# Minibinder substitutions against a SEC-C domain-containing protein

The target was a SEC-C domain-containing protein from Bacteroidota.

Target sequence: MKTNIRNLSEELSIIEERFPKLRAVFSKSGRLEKLIGELDICDDEGNYWDTFDIKIVIPKKFPYAIPKVFELNGKILRDNDRHISEDGLCCLDIEHELLRLASKGISLCDFIVDKVYTFFANQLFFEKMGEYANGEYPHGFEGVRYFYSKKLNLTNPVIIIRFLKLILKNQIPGRNDCCPCQSGRKFKKCHLKSFEYLKSIRRERLKEDLNGFINMSVNT

Starting binder sequence: MTKEEKKEMKKLIKQLLKLVEIIQRVNPGFDLKGVFKRFEKKFPDPDIRKYLRKAEKKLEKRFKR

Co-folded model of the target and the binder:
Amino acid sequence: MKTNIRNLSEELSIIEERFPKLRAVFSKSGRLEKLIGELDICDDEGNYWDTFDIKIVIPKKFPYAIPKVFELNGKILRDNDRHISEDGLCCLDIEHELLRLASKGISLCDFIVDKVYTFFANQLFFEKMGEYANGEYPHGFEGVRYFYSKKLNLTNPVIIIRFLKLILKNQIPGRNDCCPCQSGRKFKKCHLKSFEYLKSIRRERLKEDLNGFINMSVNT
Amino acid sequence: MTKEEKKEMKKLIKQLLKLVEIIQRVNPGFDLKGVFKRFEKKFPDPDIRKYLRKAEKKLEKRFKR
Repeated sequence: MKTNIRNLSEELSIIEERFPKLRAVFSKSGRLEKLIGELDICDDEGNYWDTFDIKIVIPKKFPYAIPKVFELNGKILRDNDRHISEDGLCCLDIEHELLRLASKGISLCDFIVDKVYTFFANQLFFEKMGEYANGEYPHGFEGVRYFYSKKLNLTNPVIIIRFLKLILKNQIPGRNDCCPCQSGRKFKKCHLKSFEYLKSIRRERLKEDLNGFINMSVNT
Repeated sequence: MTKEEKKEMKKLIKQLLKLVEIIQRVNPGFDLKGVFKRFEKKFPDPDIRKYLRKAEKKLEKRFKR
């Protein structure tokens, strides 16, 4: 994990070397607005696999907001199973993970390598296998449930609702308190990391999650 | 499977594993075992499964945490 304070000039220099067909476009004020051009997918041996025409739109709040990435020429079928919208917007990961990354500040170069390059390599894998190398989240709220289960080790909606309410009310348990999951274990040895993950996520997303889990549990 | 079919299947798997390597290198949370489990389900032939197990060990050895 890199806690880097690379300035933008250093990032762009690395990007130019690694991804020479992507061009930076700046506003009149000198703010980076986007990267646009071709992304070549090559393996470590230098073998060429394919090329995608892309646009990476840099938000004003960058590095604390996620760039939007578009595939431009329709090379990838616009389909829910391909995680790409009709206008070419690529769904790089579940929103929770992207929001977590943004809360810490994003390295542009790392974002391209970790999320953008990986997305397009997975598209090539899908074309050959009919499924993604790393699997995929189910659509809709089932995907949210899958995220809580797999990434946070939280499956019980009652416990999830309790966690979300604590965070939204800013009622944060101490590290040595009993975990709110009622396992009897100390927070620091149980769900502290999962709780910190959720705390890093924008409140609007957490409110949506809370409503979803409440609706799921309404028949109690 | 015929000998020729096994040869073609191993070529496909080799290509897929190069893509897996690209993905795994930059994603420390990547579930490599899950990938090989799905491969073994899709490719039930005993000789192909033996090839897959050898490939999994090789790939695990290349990646550091």

All structures, and all verdicts on whether a substitution strengthened, weakened or preserved binding, came from computation rather than measurement.

## Mutant 1: phenylalanine 39 to tyrosine

Phe39, in the binder's second helix, lay against the target's Phe125 and Met129. Tyrosine here was expected to reduce affinity, and the starting design remained the template, the best design so far and the basis for the next mutant. The complex could not be modelled reliably, but the added hydroxyl may have been poorly suited to these nonpolar neighbors.

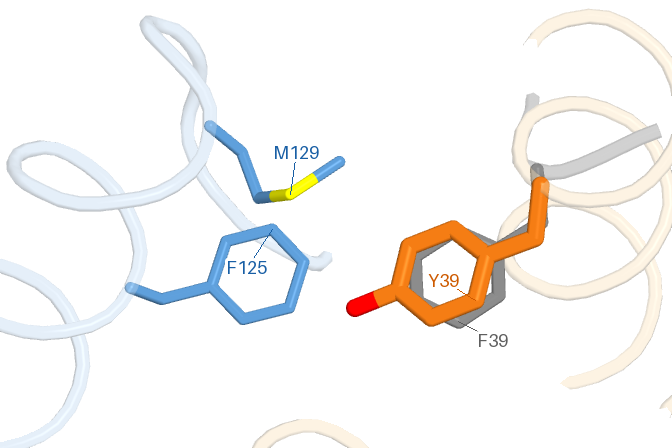
Phenylalanine 39 to tyrosine, with the old side chain in gray, the new one in orange and the target's Phe125 and Met129 in blue. Throughout, dashed lines are the polar contacts of just the one model drawn; the discussion ignores those that don't recur across predictions.

## Mutant 2: phenylalanine 39 to threonine

The same binder ring, resting on the target's Phe125 and Met129, was replaced with threonine. Predicted binding was weaker, and the substitution was dropped. Again there was no dependable model. Threonine is short and partly polar, so both results fitted a preference for a large, wholly nonpolar side chain.

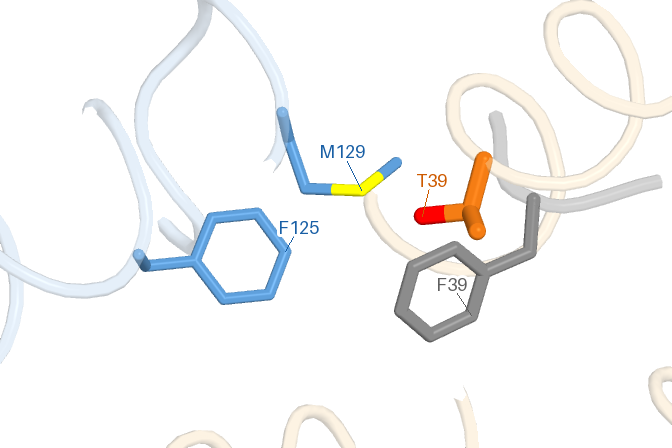
Phenylalanine 39 to threonine, beside the target's Phe125 and Met129.

## Mutant 3: valine 35 to methionine

Val35, also in the binder's second helix, touched the target's Ala133. With methionine, predicted affinity was essentially unchanged, so the template kept valine. The longer side chain reached the target's Phe125 as well as Ala133, while the binder's Lys18 lost contact with the target's Trp49. The gain and loss may have cancelled.

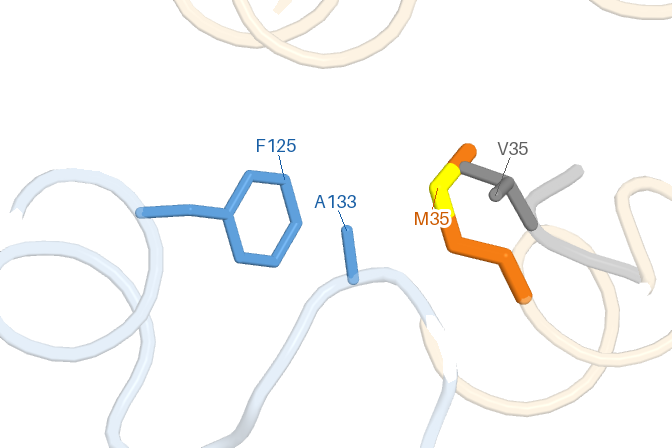
Valine 35 to methionine, with the target's Phe125 and Ala133.

## Mutant 4: phenylalanine 30 to methionine

Phe30 sat in the loop after the binder's first helix, against Ala133 and Asn134 of a target loop. Methionine was expected to preserve affinity and was not adopted. It touched both of the same residues, suggesting that a long, flexible, nonpolar chain could stand in for the ring.

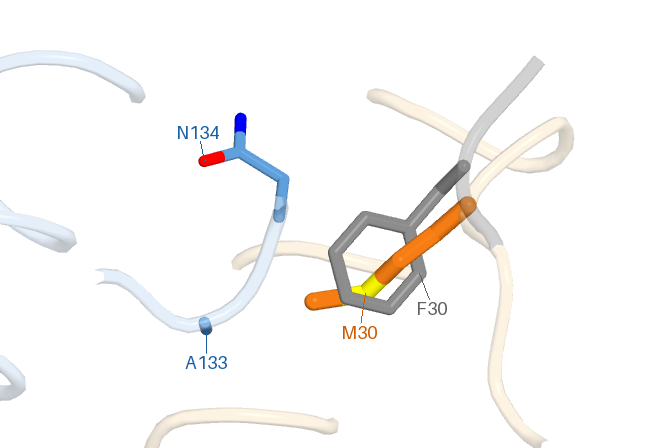
Phenylalanine 30 to methionine, near the target's Ala133 and Asn134.

## Mutant 5: asparagine 27 to serine

Asn27, in the same binder loop, only grazed the target's Asn134. Serine left predicted binding about where it was, and the template stayed the same. The new residue brushed the target's Thr118 instead. Exchanging one marginal polar contact for another probably mattered little.

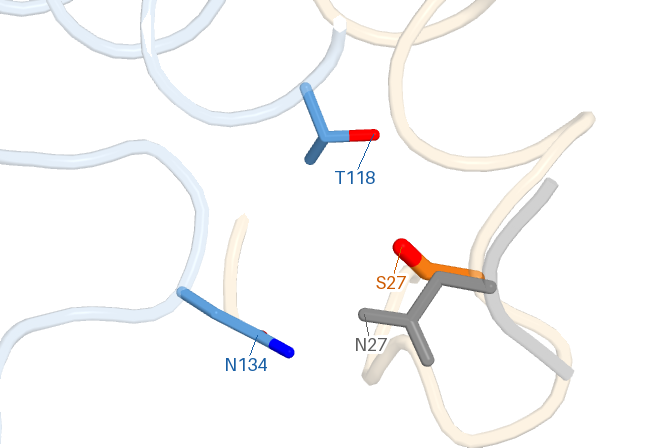
Asparagine 27 to serine, with the target's Thr118 and Asn134.

## Mutant 6: leucine 19 to tyrosine

Leu19, in the binder's first helix, nestled among the target's Trp49, Leu124 and Phe125. Tyrosine was predicted to destabilize the complex severely and was discarded. No trustworthy binding arrangement emerged. A rigid ring tipped with a hydroxyl was probably too bulky or too polar for this hydrophobic site.

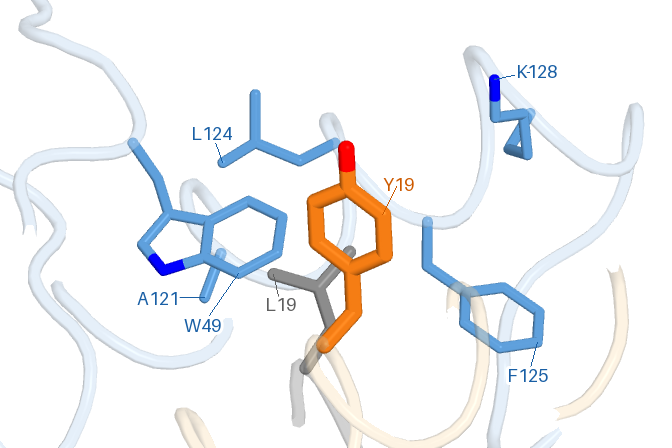
Leucine 19 to tyrosine, among the target's Trp49, Ala121, Leu124, Phe125 and Lys128.

## Mutant 7: glutamate 21 to valine

Glu21, in the binder's first helix, held its negative charge close to that of the target's Asp44. Valine was expected to enhance affinity, and this mutant became the template.

Val21 rested against Asp44. The binder's Lys18 gained a backbone-to-backbone hydrogen bond with that residue and a close contact with the target's Glu45, and the binder's Leu19 reached the target's Ala121. Meanwhile, Lys18 lost touch with the target's Trp49, and the binder's Arg25 lost its salt bridge to Asp44. Replacing repulsion with a snug, uncharged contact probably let the helix settle against this acidic loop.

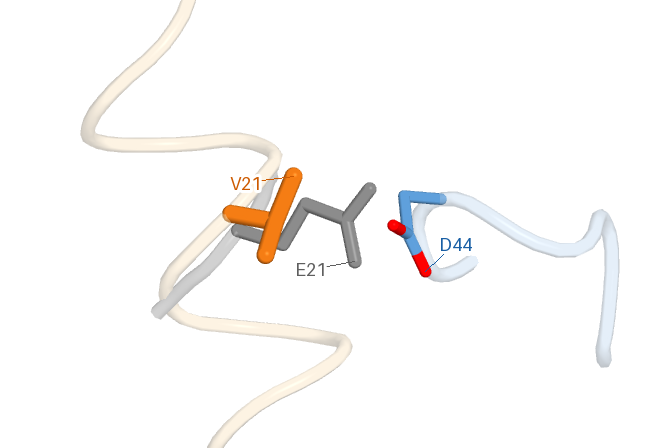
Glutamate 21 to valine, next to the target's Asp44.

## Mutant 8: leucine 16 to proline

Leu16, in the binder's first helix, contacted the target's Phe125, Lys128 and Met129. Predicted affinity was far lower with proline, which was not retained. The binder could not be placed with confidence. Proline lacks both leucine's reach and the backbone amide hydrogen needed within a helix, so it may have spoiled the fit and distorted the helix.

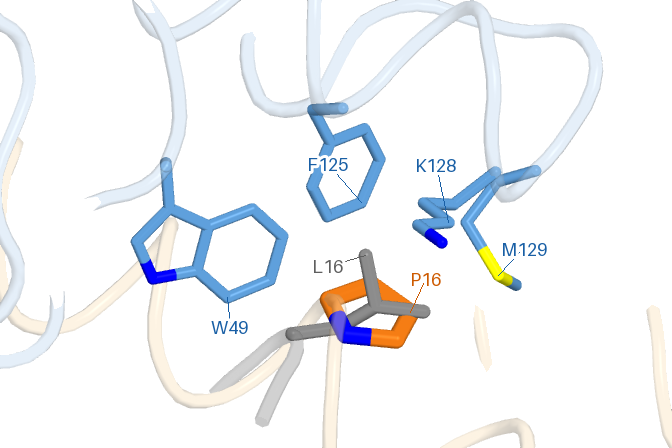
Leucine 16 to proline, with the target's Trp49, Phe125, Lys128 and Met129.

## Mutant 9: valine 21 to alanine

The binder's recently introduced Val21 leaned on the target's Asp44. Shortening it to alanine made predicted binding much weaker, so valine stayed. Ala21 scarcely reached Asp44, and the contacts gained in mutant 7 disappeared: those of the binder's Lys18 with the target's Asp44 and Glu45, and of the binder's Leu19 with the target's Ala121. Since alanine is also uncharged, valine's benefit apparently depended on its bulk and not simply on removing the charge.

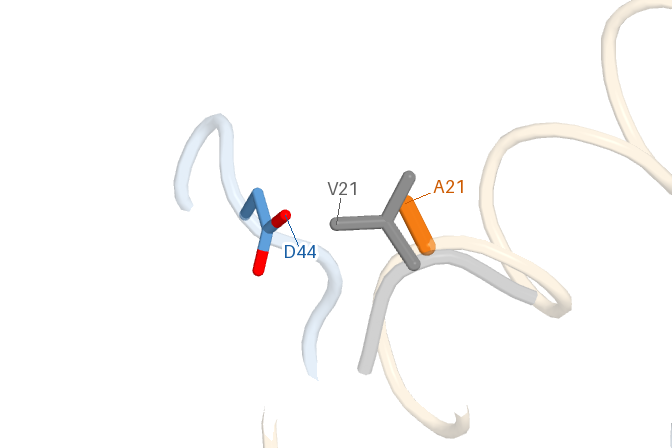
Valine 21 to alanine, beside the target's Asp44.

## Mutant 10: leucine 16 to phenylalanine

The binder's Leu16, which met the target's Phe125, Lys128 and Met129, was exchanged for phenylalanine. This was expected to reduce affinity sharply, and the template kept leucine. The modelled placement was too uncertain to show new contacts. Phenylalanine is hydrophobic and compatible with a helix, so this result and the proline one together suggested a need for leucine's particular size and shape.

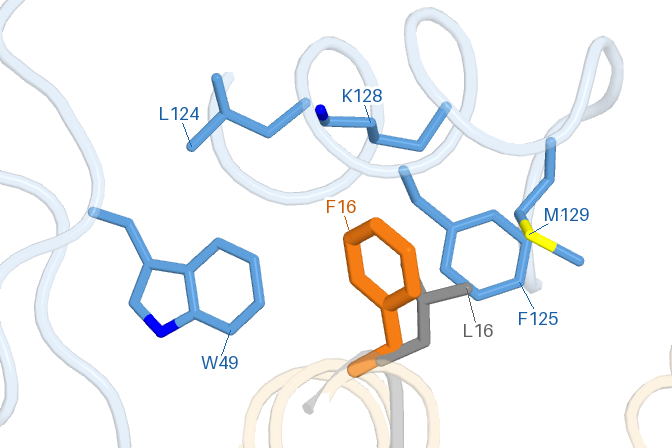
Leucine 16 to phenylalanine, among the target's Trp49, Leu124, Phe125, Lys128 and Met129.

## Mutant 11: aspartate 31 to glutamate

Asp31, in the binder loop between the first two helices, made no persistent contact with the target. Glutamate had no appreciable effect on predicted affinity and was not carried forward. It made no lasting contact either, and lengthening a side chain of the same charge presumably left the interface undisturbed.

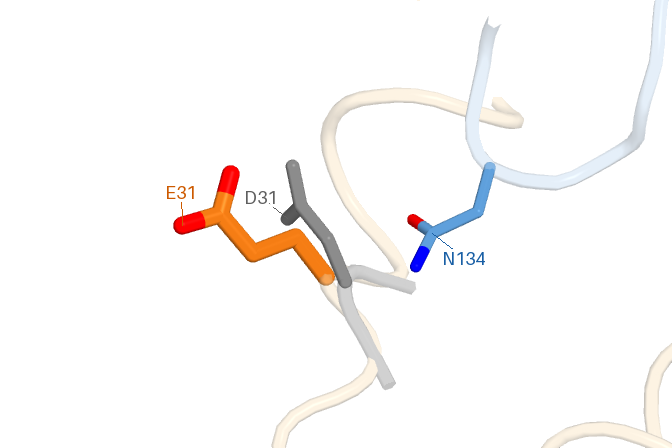
Aspartate 31 to glutamate, with the target's Asn134.

## Mutant 12: phenylalanine 39 to tyrosine

The substitution from mutant 1 was repeated on the Val21 template, where the binder's Phe39 still lay against the target's Phe125 and Met129. It was predicted to destabilize the complex, and phenylalanine remained.

This time the model was interpretable. Tyr39 kept both contacts, but the binder's Val26 parted from the target's Asp114, and the binder's Arg38 no longer lay against the target's Glu131. Accommodating the hydroxyl may have shifted the binder slightly, at a cost elsewhere.

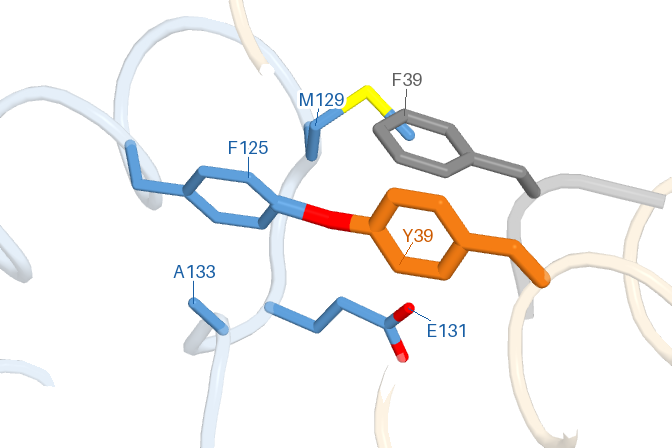
Phenylalanine 39 to tyrosine, with the target's Phe125, Met129, Glu131 and Ala133.

## Mutant 13: valine 20 to serine

Val20, in the binder's first helix, touched the ring of the target's Phe125. With serine, predicted binding was far weaker, and the template was left unchanged. No reliable complex was obtained. A small polar side chain probably covered the ring poorly and left a hydroxyl in greasy surroundings.

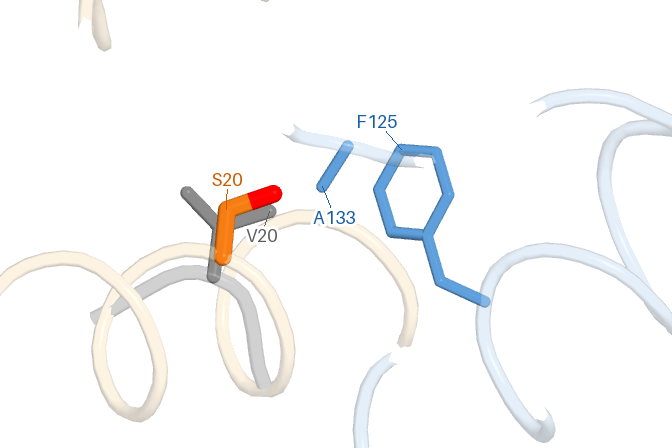
Valine 20 to serine, near the target's Phe125 and Ala133.

## Mutant 14: phenylalanine 30 to leucine

The binder's Phe30, spanning the target's Ala133 and Asn134, was changed to leucine. Predicted affinity was much lower, so phenylalanine was kept. Leu30 touched only Asn134. The backbone hydrogen bond between the binder's Lys18 and the target's Asp44 was also lost, as was the contact between the binder's Leu19 and the target's Ala121. Methionine had been tolerated, although on the earlier template, which suggested that reaching Ala133 mattered more than being aromatic.

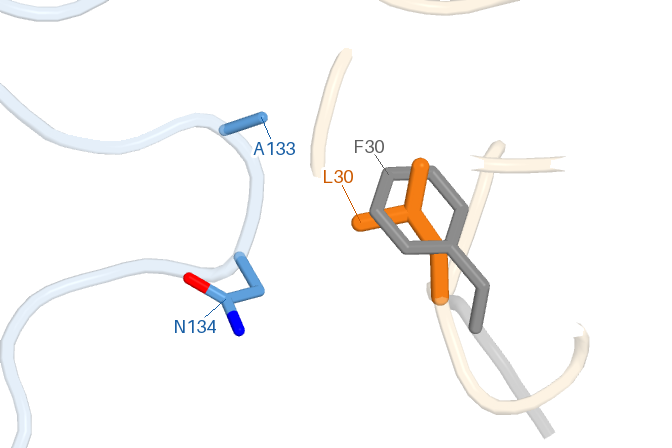
Phenylalanine 30 to leucine, beside the target's Ala133 and Asn134.

## Mutant 15: valine 26 to glycine

Val26, at the end of the binder's first helix, pressed against the target's Asp114 and Thr118. Glycine was expected to enhance affinity greatly, and this mutant became the template. The backbone of Gly26 formed a hydrogen bond with the target's Lys115, and the binder's Ile23 gained a contact with the target's Ala133. Removing the branched side chain probably let the helix end approach the target more closely, and glycine's flexibility may have helped orient the bond.

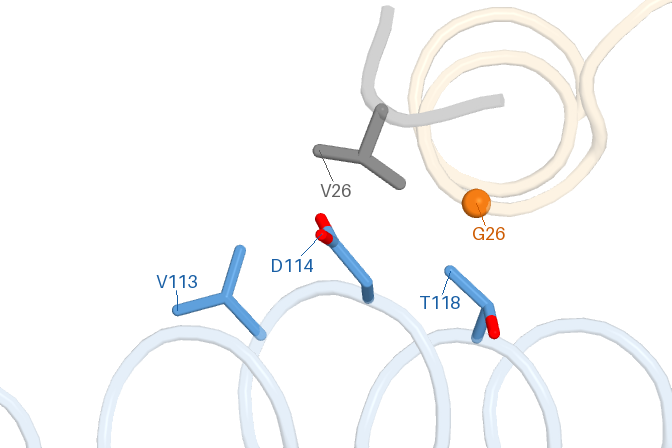
Valine 26 to glycine, with the target's Val113, Asp114 and Thr118.

## Final design

Mutant 15 was the best design overall, with far stronger predicted binding than the start and a confidently modelled interface. It carried two substitutions, glutamate 21 to valine and valine 26 to glycine.

Final binder sequence: MTKEEKKEMKKLIKQLLKLVVIIQRGNPGFDLKGVFKRFEKKFPDPDIRKYLRKAEKKLEKRFKR

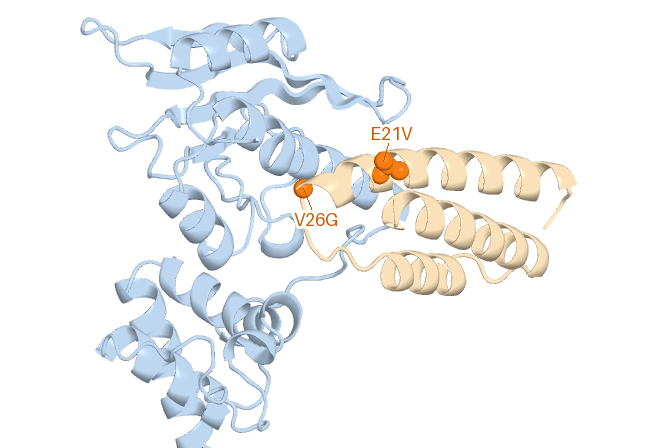
The final complex, with the target in pale blue, the binder in pale orange and the positions changed from the start as orange spheres.

## What the predictions favored

The modelled interface centered on the target's Phe125 and its hydrophobic neighbors Trp49, Leu124 and Met129. The predictions favored covering this patch with closely fitting nonpolar binder residues: leucine at 16 and 19, valine at 20 and phenylalanine at 39. The binder's Ile22 and Ile23 extended that surface but were not varied.

Around the patch, the predictions favored an uncharged side chain of valine's bulk at binder position 21, facing the target's Asp44, and glycine at 26, with its backbone bonded to the target's Lys115. Binder position 30 appeared to need a nonpolar side chain long enough to reach the target's Ala133. In the final model, the binder's Lys18 and Arg62 formed salt bridges with the target's Glu45 and Asp44, respectively, though neither was tested. Binder positions 27, 31 and 35 each tolerated the one substitution tried.

In the binder, the predictions argued against rings at 16 or 19, proline within the first helix, hydroxyl-bearing residues at 20 or 39, leucine at 30, and either a negative charge or a very small side chain at 21.